Client: The target is a transglycosylase SLT domain-containing protein from Paenibacillaceae, and the site is a patch of helices and loops in its N-terminal half.

Target sequence: MPEGLVASIIKAESNYNPNAKSGAGAMGMMQLMPGTAAGLGVKNPYDPAQNINGGTKYISQMYQKYGDYQLALAAYNWGPGNVDKAIKKYGKNWAAISAHAPKETQNYVTKVMKNWG

Starting minibinder, 88 residues: SKMEELIIKSKKLKTYEEKKDFVKELIKFLEKNKSIENLETIIKLFTDALRWANSQGLIEEFEKLIEKLIILIVKKHEELAEQIKANQ

The two are predicted to dock like this:
Amino acid sequence: MPEGLVASIIKAESNYNPNAKSGAGAMGMMQLMPGTAAGLGVKNPYDPAQNINGGTKYISQMYQKYGDYQLALAAYNWGPGNVDKAIKKYGKNWAAISAHAPKETQNYVTKVMKNWG
Amino acid sequence: SKMEELIIKSKKLKTYEEKKDFVKELIKFLEKNKSIENLETIIKLFTDALRWANSQGLIEEFEKLIEKLIILIVKKHEELAEQIKANQ
Repeated sequence: MPEGLVASIIKAESNYNPNAKSGAGAMGMMQLMPGTAAGLGVKNPYDPAQNINGGTKYISQMYQKYGDYQLALAAYNWGPGNVDKAIKKYGKNWAAISAHAPKETQNYVTKVMKNWG
Repeated sequence: SKMEELIIKSKKLKTYEEKKDFVKELIKFLEKNKSIENLETIIKLFTDALRWANSQGLIEEFEKLIEKLIILIVKKHEELAEQIKANQ
């Protein structure tokens, strides 16, 4: 995992807050949804060690799937199922699908890439 | 041991500057140590400092230190995962 990417995600997701919980139920520093946390074996998403370890695995899985950090970040925020649908319809690159992603996801990818520098 | 010193010190921190300096000490310790047991303890001490900073609205003042500590934590998790894999 590239140095600083996970820290950039944490800043964008929760501003380093280990107790963060979104209205949709995303939890902890890397904002893991309950189903994602369960699939990663994260028993306590509010434990920073478990949350960071799980979230790091998740972004790594997304990068292995898409081979592109912007697509991986989009999948992290929006869900790989949605990214897969967008890729099938518009092409496998962020430039092709970004305008069709939610504004939140567009802003998220921009924010993380900017934090990462 | 140094870990025992850090645990004792963590219980005596009272001011913003003491807690900020303590996070710097955790960073230095983590840079020098690969122990699995020590890593879990460092993360617990870091978590307590983070929860305190969040409760005081001070996350922004700690941002660079927090960022650096997170980078080290991620690196140590990856090193641990490689060690476990190598021992199989």

How do they fit together?

Consultant: The binder uses its third and fourth helices. Its Leu50, Ile66 and Ile70 gather around target Tyr16, and its Glu63 forms a salt bridge with target Lys11. All structures and outcomes here are computed, with no confirmation by experiment. Each variant is compared with the baseline, the best design so far.

Client: After Glu60 to Met and Glu78 to Pro, does the binder bind more or less avidly?

Consultant: Less avidly, the prediction suggests. Both glutamates sit in helix 4, Glu60 grazing target Asn15 and Glu78 grazing target Met1 and Thr56. The variant cannot be placed reliably, so its contacts are unknown. Proline lacks a backbone amide hydrogen and may disturb the helix.

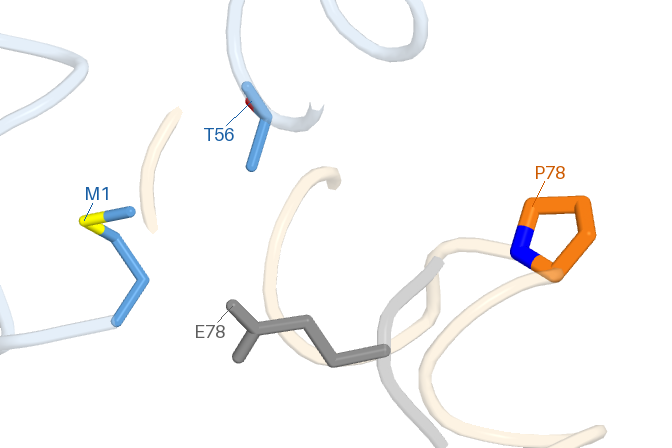
Glu78 to Pro laid onto the earlier pose near target Met1 and Thr56, with the old side chain gray, the new one orange and target residues blue. Here and below, any dashes link polar atoms that lie close in one sampled model; the description keeps to bonds found in a majority of the models.

Client: If Arg51 to Gln and Ile70 to Thr were the only differences from the baseline, would binding remain the same?

Consultant: No, it is predicted to decrease. Arg51 in helix 3 hydrogen-bonds to target Asn19 and the Tyr46 backbone, while Ile70 in helix 4 rests against target Ala7, Ile10 and Tyr16. No dependable pose emerges, but a small, polar threonine probably suits that hydrophobic patch poorly.

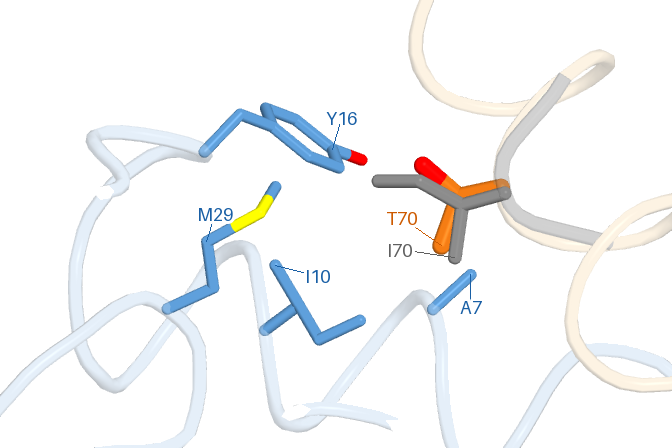
Ile70 to Thr, with target Ala7, Ile10, Tyr16 and Met29.

Client: How is the thermodynamic favourability of binding affected by Leu50 to Thr and Glu63 to Val?

Consultant: It goes down in the model, and the binder's placement becomes uncertain. Leu50 in helix 3 covers target Tyr16, Pro18 and Met29, and Glu63 in helix 4 pairs with target Lys11. Threonine offers less nonpolar surface and valine has no charge, so either could be responsible.

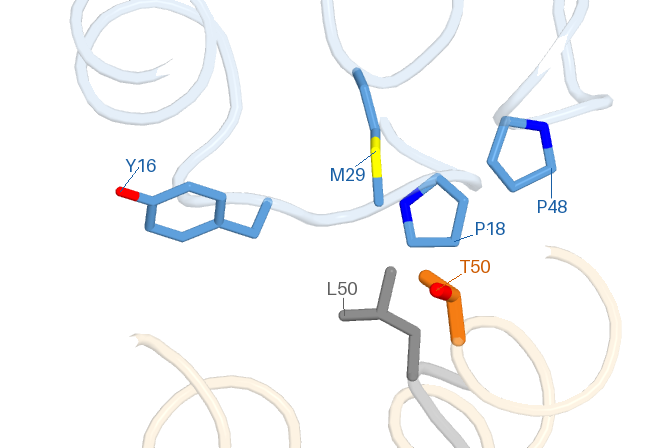
Leu50 to Thr, with target Tyr16, Pro18, Met29 and Pro48.

Client: Say whether Arg51 to Leu with Ile59 to Asp hurts or helps binding.

Consultant: It helps predicted binding greatly, and both substitutions enter the baseline. Leu51 trades arginine's hydrogen bonds for packing against target Pro18. In the binder's loop, Ile59 touches target Tyr16, whereas Asp59 has no lasting contact. Binder Thr47 also gains target Pro18 and binder Asn54 bonds to the target's Asn15 backbone, though Leu50 leaves target Met29. Leucine may suit the nonpolar proline ring, and aspartate the solvent, but their effects cannot be separated.

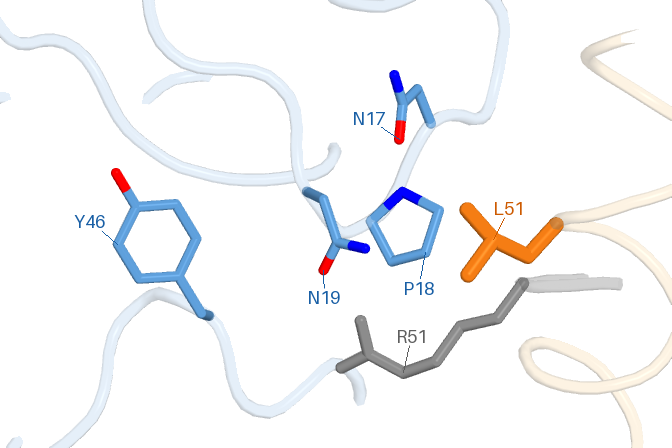
Arg51 to Leu, with target Asn17, Pro18, Asn19 and Tyr46.

Client: Do Glu67 to Lys and His77 to Asn help or hurt?

Consultant: They help, by the prediction, and both helix 4 substitutions are kept. Lys67 stays against target Ala7 but lacks Glu67's hydrogen bond to target Tyr16. Binder Glu63 now bonds to that tyrosine and packs against target Lys11. His77 leans on target Asn53, while Asn77 only brushes it and Ile52. Removing a nearby negative charge may help Glu63 settle.

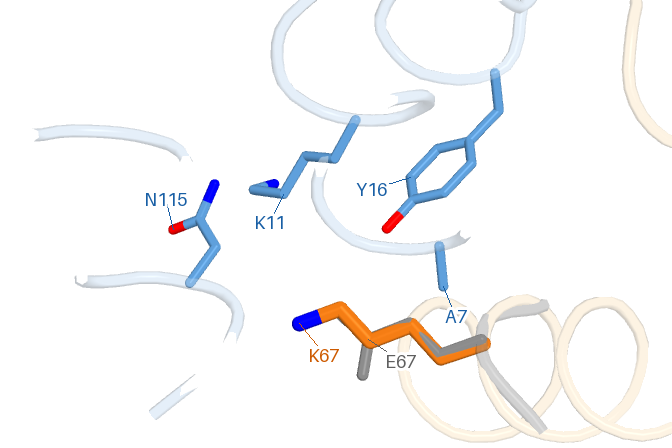
Glu67 to Lys, with target Ala7, Lys11, Tyr16 and Asn115.

Client: Does changing the binder's own Tyr16 to Leu, along with Asp48 to Asn, bring stronger binding than the baseline's?

Consultant: No, predicted binding weakens. Neither position, in helices 2 and 3 respectively, holds a target contact before or after. Yet binder Glu40 loses target Ala49, Thr47 loses target Met29, and Asn54 loses its hydrogen bond. The effect may be indirect, through the binder's fold.

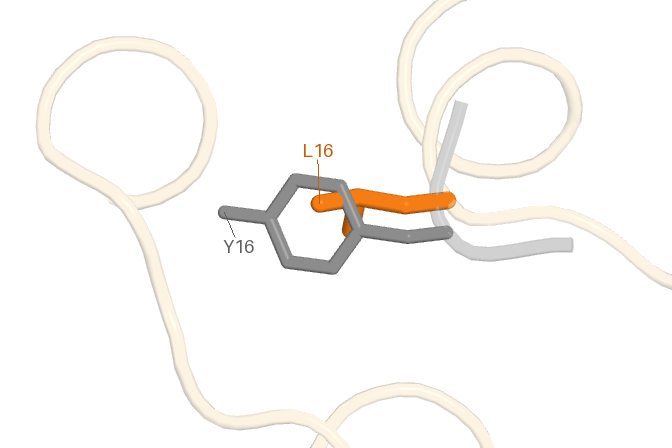
Binder Tyr16 to Leu, with no target residue close enough to draw.

Client: After Lys20 to Ile and Asn54 to Thr, is binding more or less avid?

Consultant: Less avid, as modelled. Position 20 in helix 2 has no stable target contact either way. In helix 3, the shorter Thr54 drops the hydrogen bond to the target's Asn15 backbone. Binder contacts with target Ala7, Met29 and Ala49 also go, so that bond need not be the cause.

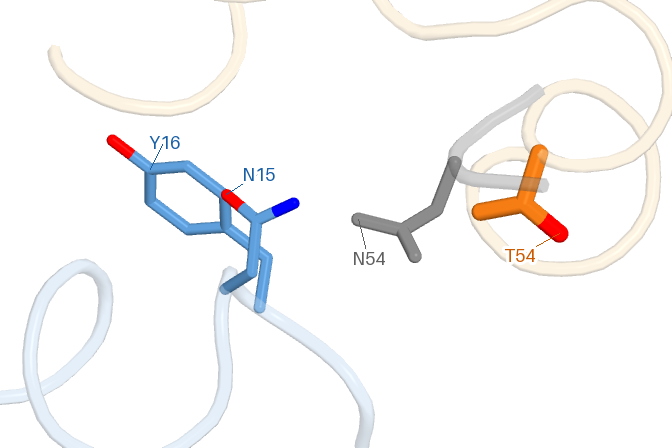
Asn54 to Thr, with target Asn15 and Tyr16.

Client: With Ile71 to Leu and Ile73 to Val as the only differences, would binding stay the same?

Consultant: No, it is expected to fall sharply. In helix 4, Ile71 lies over target Glu3 and Gly4, but leucine keeps only Glu3. Val73 loses isoleucine's faint touch on target Ile52. Contacts with target Met29 and Ala49 go too, although Lys67 gains target Tyr16. Glycine lets a helix approach closely, so side-chain shape may matter here.

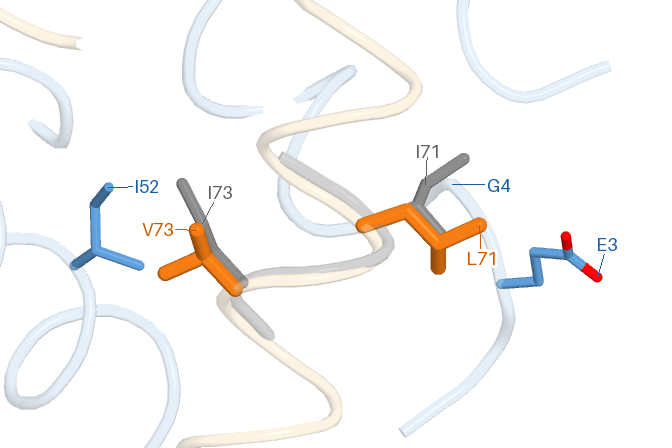
Ile71 to Leu and Ile73 to Val, with target Glu3, Gly4 and Ile52.

Client: What do Glu63 to Trp and Lys75 to Tyr do to the favourability of binding?

Consultant: Computed favourability drops steeply. In the baseline, these helix 4 residues form salt bridges, Glu63 with target Lys11 and Lys75 with target Glu3. The variant has no trustworthy pose, but bulky, neutral aromatics cannot replace either charge pair, a plausible reason for the loss.

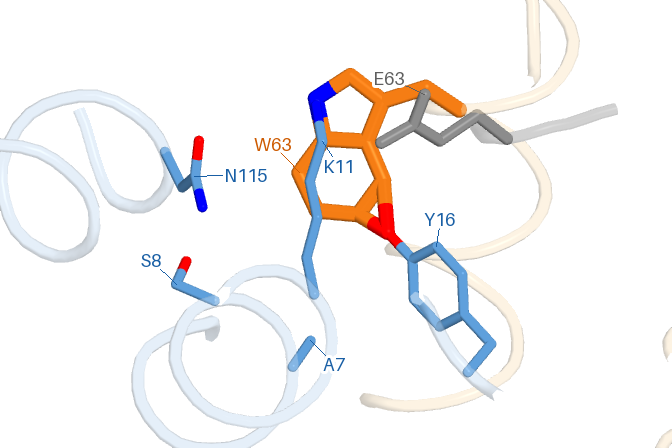
Glu63 to Trp, with target Ala7, Ser8, Lys11, Tyr16 and Asn115.

Client: Tell me whether Ile43 to Ser with Glu63 to Gly hurts or helps.

Consultant: It hurts predicted binding. Ile43 in helix 3 sits against target Pro48 and Ala49, whereas serine hydrogen-bonds to target Asp47. Gly63 gives up target Lys11 and Tyr16, and glycine tends to loosen helices. Binder Phe46 and Leu50 gain contacts as Glu40 and Thr47 lose some, apparently without making up the difference.

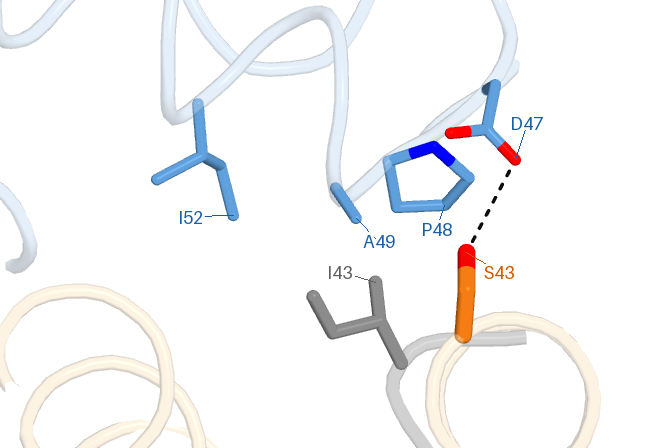
Ile43 to Ser, with target Asp47, Pro48, Ala49 and Ile52.

Client: Do Glu4 to Ile and Ile66 to Met help or hurt?

Consultant: They hurt badly in the prediction. Position 4 in helix 1 makes no steady contact with either side chain, and Met66 in helix 4 meets target Tyr16 as isoleucine does. However, Glu63 loses its hydrogen bond to that ring's hydroxyl, and contacts with target Met29 and Ala49 lapse. Flexible methionine may support the ring less well, though the contacts hardly explain so large a drop.

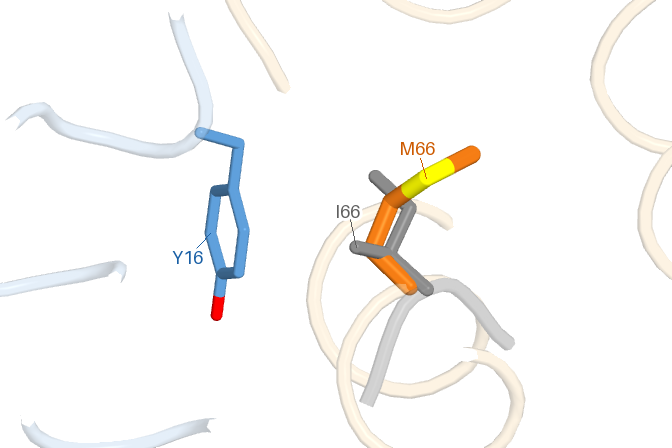
Ile66 to Met, with target Tyr16.

Client: Do Leu51 to Lys and Lys67 to Glu give stronger binding than the baseline's?

Consultant: No, modelled binding weakens. Lys51 still lies against target Pro18, but Glu67 only skims target Ala7, and Glu63 loses its packing on target Lys11 and Tyr16 and its hydrogen bond to the latter. This fits the idea that two glutamates a turn apart interfere, though Lys51 may contribute.

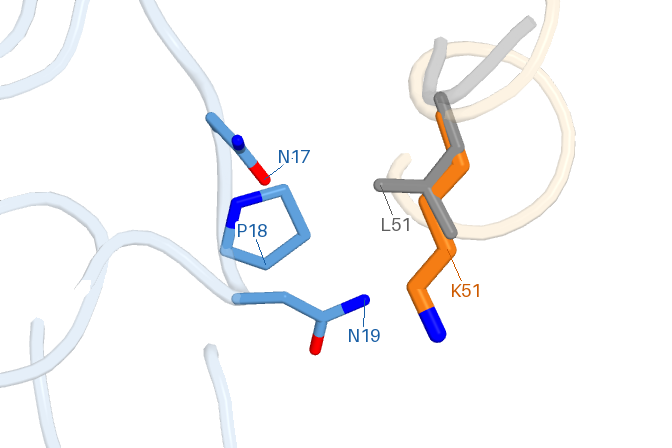
Leu51 to Lys, with target Asn17, Pro18 and Asn19.

Client: After Glu63 to Ser and Glu78 to Asp, does the binder hold on more or less avidly?

Consultant: Far less avidly, by the prediction, and no reliable pose is found. Serine cannot reproduce Glu63's salt bridge with target Lys11. Baseline Glu78 hydrogen-bonds to the target's Met1 backbone, which aspartate, one carbon shorter, may struggle to reach.

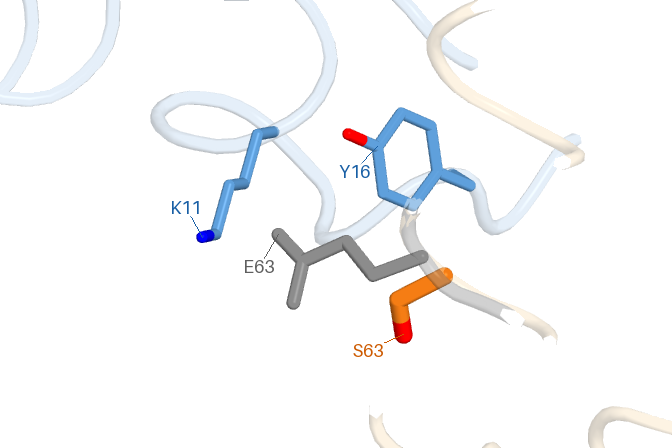
Glu63 to Ser, with target Lys11 and Tyr16.

Client: If only Leu51 to Ile and Ile70 to Val were introduced, would binding be unchanged?

Consultant: No, predicted binding would decrease greatly. Ile51 retains target Pro18. Val70 retains target Ala7 and Ile10 but falls short of Tyr16, which binder Leu58 also releases. Phe46 replaces Thr47 against target Met29, and Glu40 loses target Ala49. Thinner packing around the tyrosine is a likely cause, though neither substitution is tested alone.

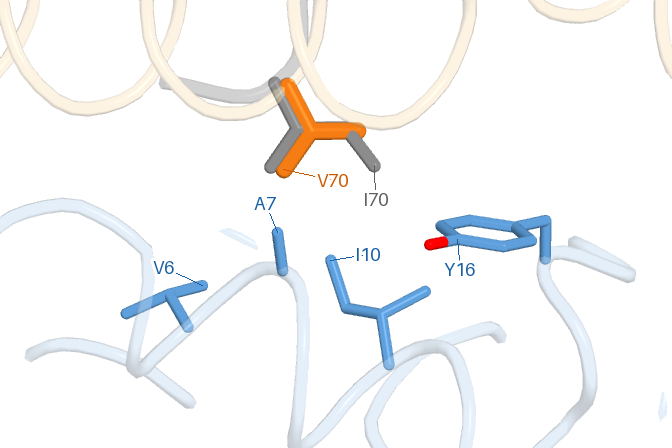
Ile70 to Val, with target Val6, Ala7, Ile10 and Tyr16.

Client: How does the favourability of binding respond to Ile43 to Leu and Ile71 to Val?

Consultant: It goes down, as computed. Leu43 keeps target Pro48 and Ala49, while Val71 holds target Glu3 but loses Gly4. Binder Leu50 and Asn54 gain contacts, and Thr47 loses target Met29. Both replacements for Ile71 miss that glycine, suggesting isoleucine fits it better.

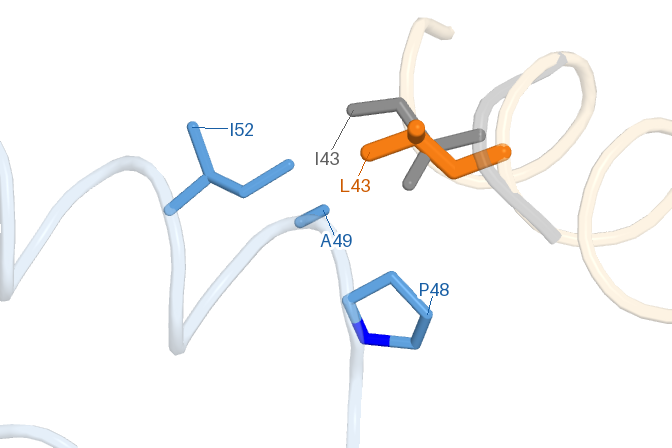
Ile43 to Leu, with target Pro48, Ala49 and Ile52.

Client: Say whether Ile43 to Leu hurts or helps when paired with Phe46 to Ile.

Consultant: The pair hurts predicted binding. Leu43 now touches only target Ala49, and Ile46 lacks phenylalanine's light contact with target Met29. Along the same helix, Thr47 loses target Pro18 and Met29, while Leu50 and Asn54 gain contacts. Helix 3 may sit less snugly.

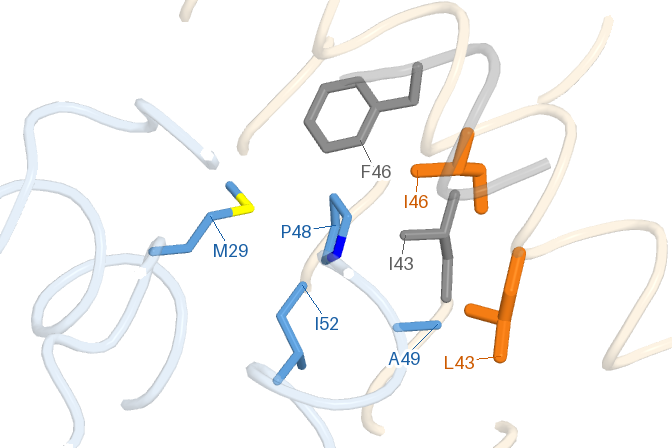
Ile43 to Leu and Phe46 to Ile, with target Met29, Pro48, Ala49 and Ile52.

Client: Do Asn54 to Thr and Leu69 to Ile help or hurt?

Consultant: They help in the prediction, and both join the baseline. Thr54 gives up the backbone hydrogen bond and merely grazes target Asn15 and Tyr16. Position 69 in helix 4 has no persistent target contact either way, and Glu40 loses target Ala49, so the contacts do not explain the gain. Since Thr54 fares worse alongside Ile20, the partner substitution seems to matter, perhaps through the binder's internal packing.

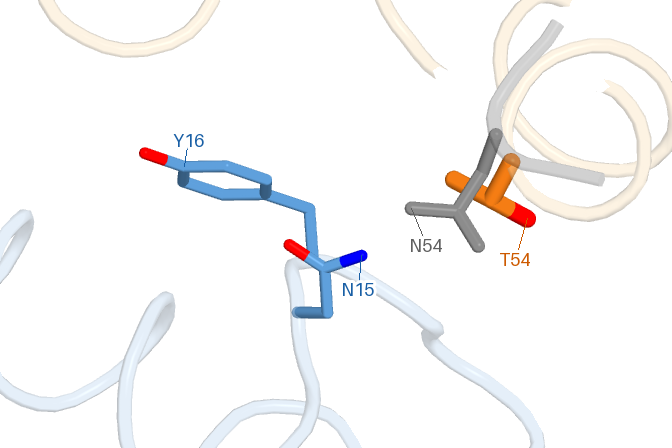
Asn54 to Thr, beside target Asn15 and Tyr16.

Client: Which design is best overall?

Consultant: That last variant, which is predicted to bind far better than the start. It carries Arg51 to Leu, Asn54 to Thr, Ile59 to Asp, Glu67 to Lys, Leu69 to Ile and His77 to Asn, and its interface is modelled with confidence.

Final sequence: SKMEELIIKSKKLKTYEEKKDFVKELIKFLEKNKSIENLETIIKLFTDALLWATSQGLDEEFEKLIKKIIILIVKKNEELAEQIKANQ

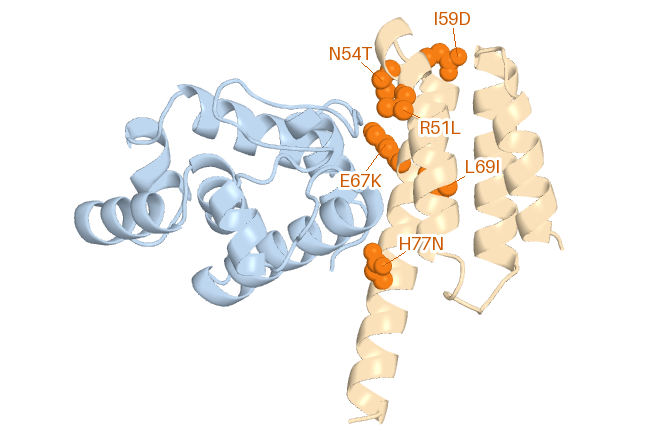
The whole final complex, with the target pale blue, the binder pale orange and side chains that differ from the start as orange spheres.

Client: So what does this target want from a binder?

Consultant: The predictions favor hydrophobic residues around target Tyr16, supplied by binder Leu50, Leu58, Ile66 and Ile70, the last also covering target Val6, Ala7 and Ile10. Beside them, they favor glutamate at 63 to link target Lys11 and Tyr16, with lysine rather than another glutamate at 67.

On helix 3, the preferred design sets Ile43 against target Pro48 and Ala49, Thr47 among target Pro18, Met29 and Pro48, and nonpolar Leu51 on target Pro18. On helix 4, Ile71 fits over target Glu3 and Gly4, Val74 meets target Met1 and Val6, and Glu78 reaches the Met1 backbone.

Because the substitutions come in pairs, each single preference is an inference. Still, the predictions argue against removing the charge at 63, putting small polar residues at 43, 50 or 70, or placing proline in helix 4. They also discourage treating hydrophobic residues as interchangeable: every variant that replaces isoleucine at 43, 66, 70 or 71 is predicted to bind more weakly.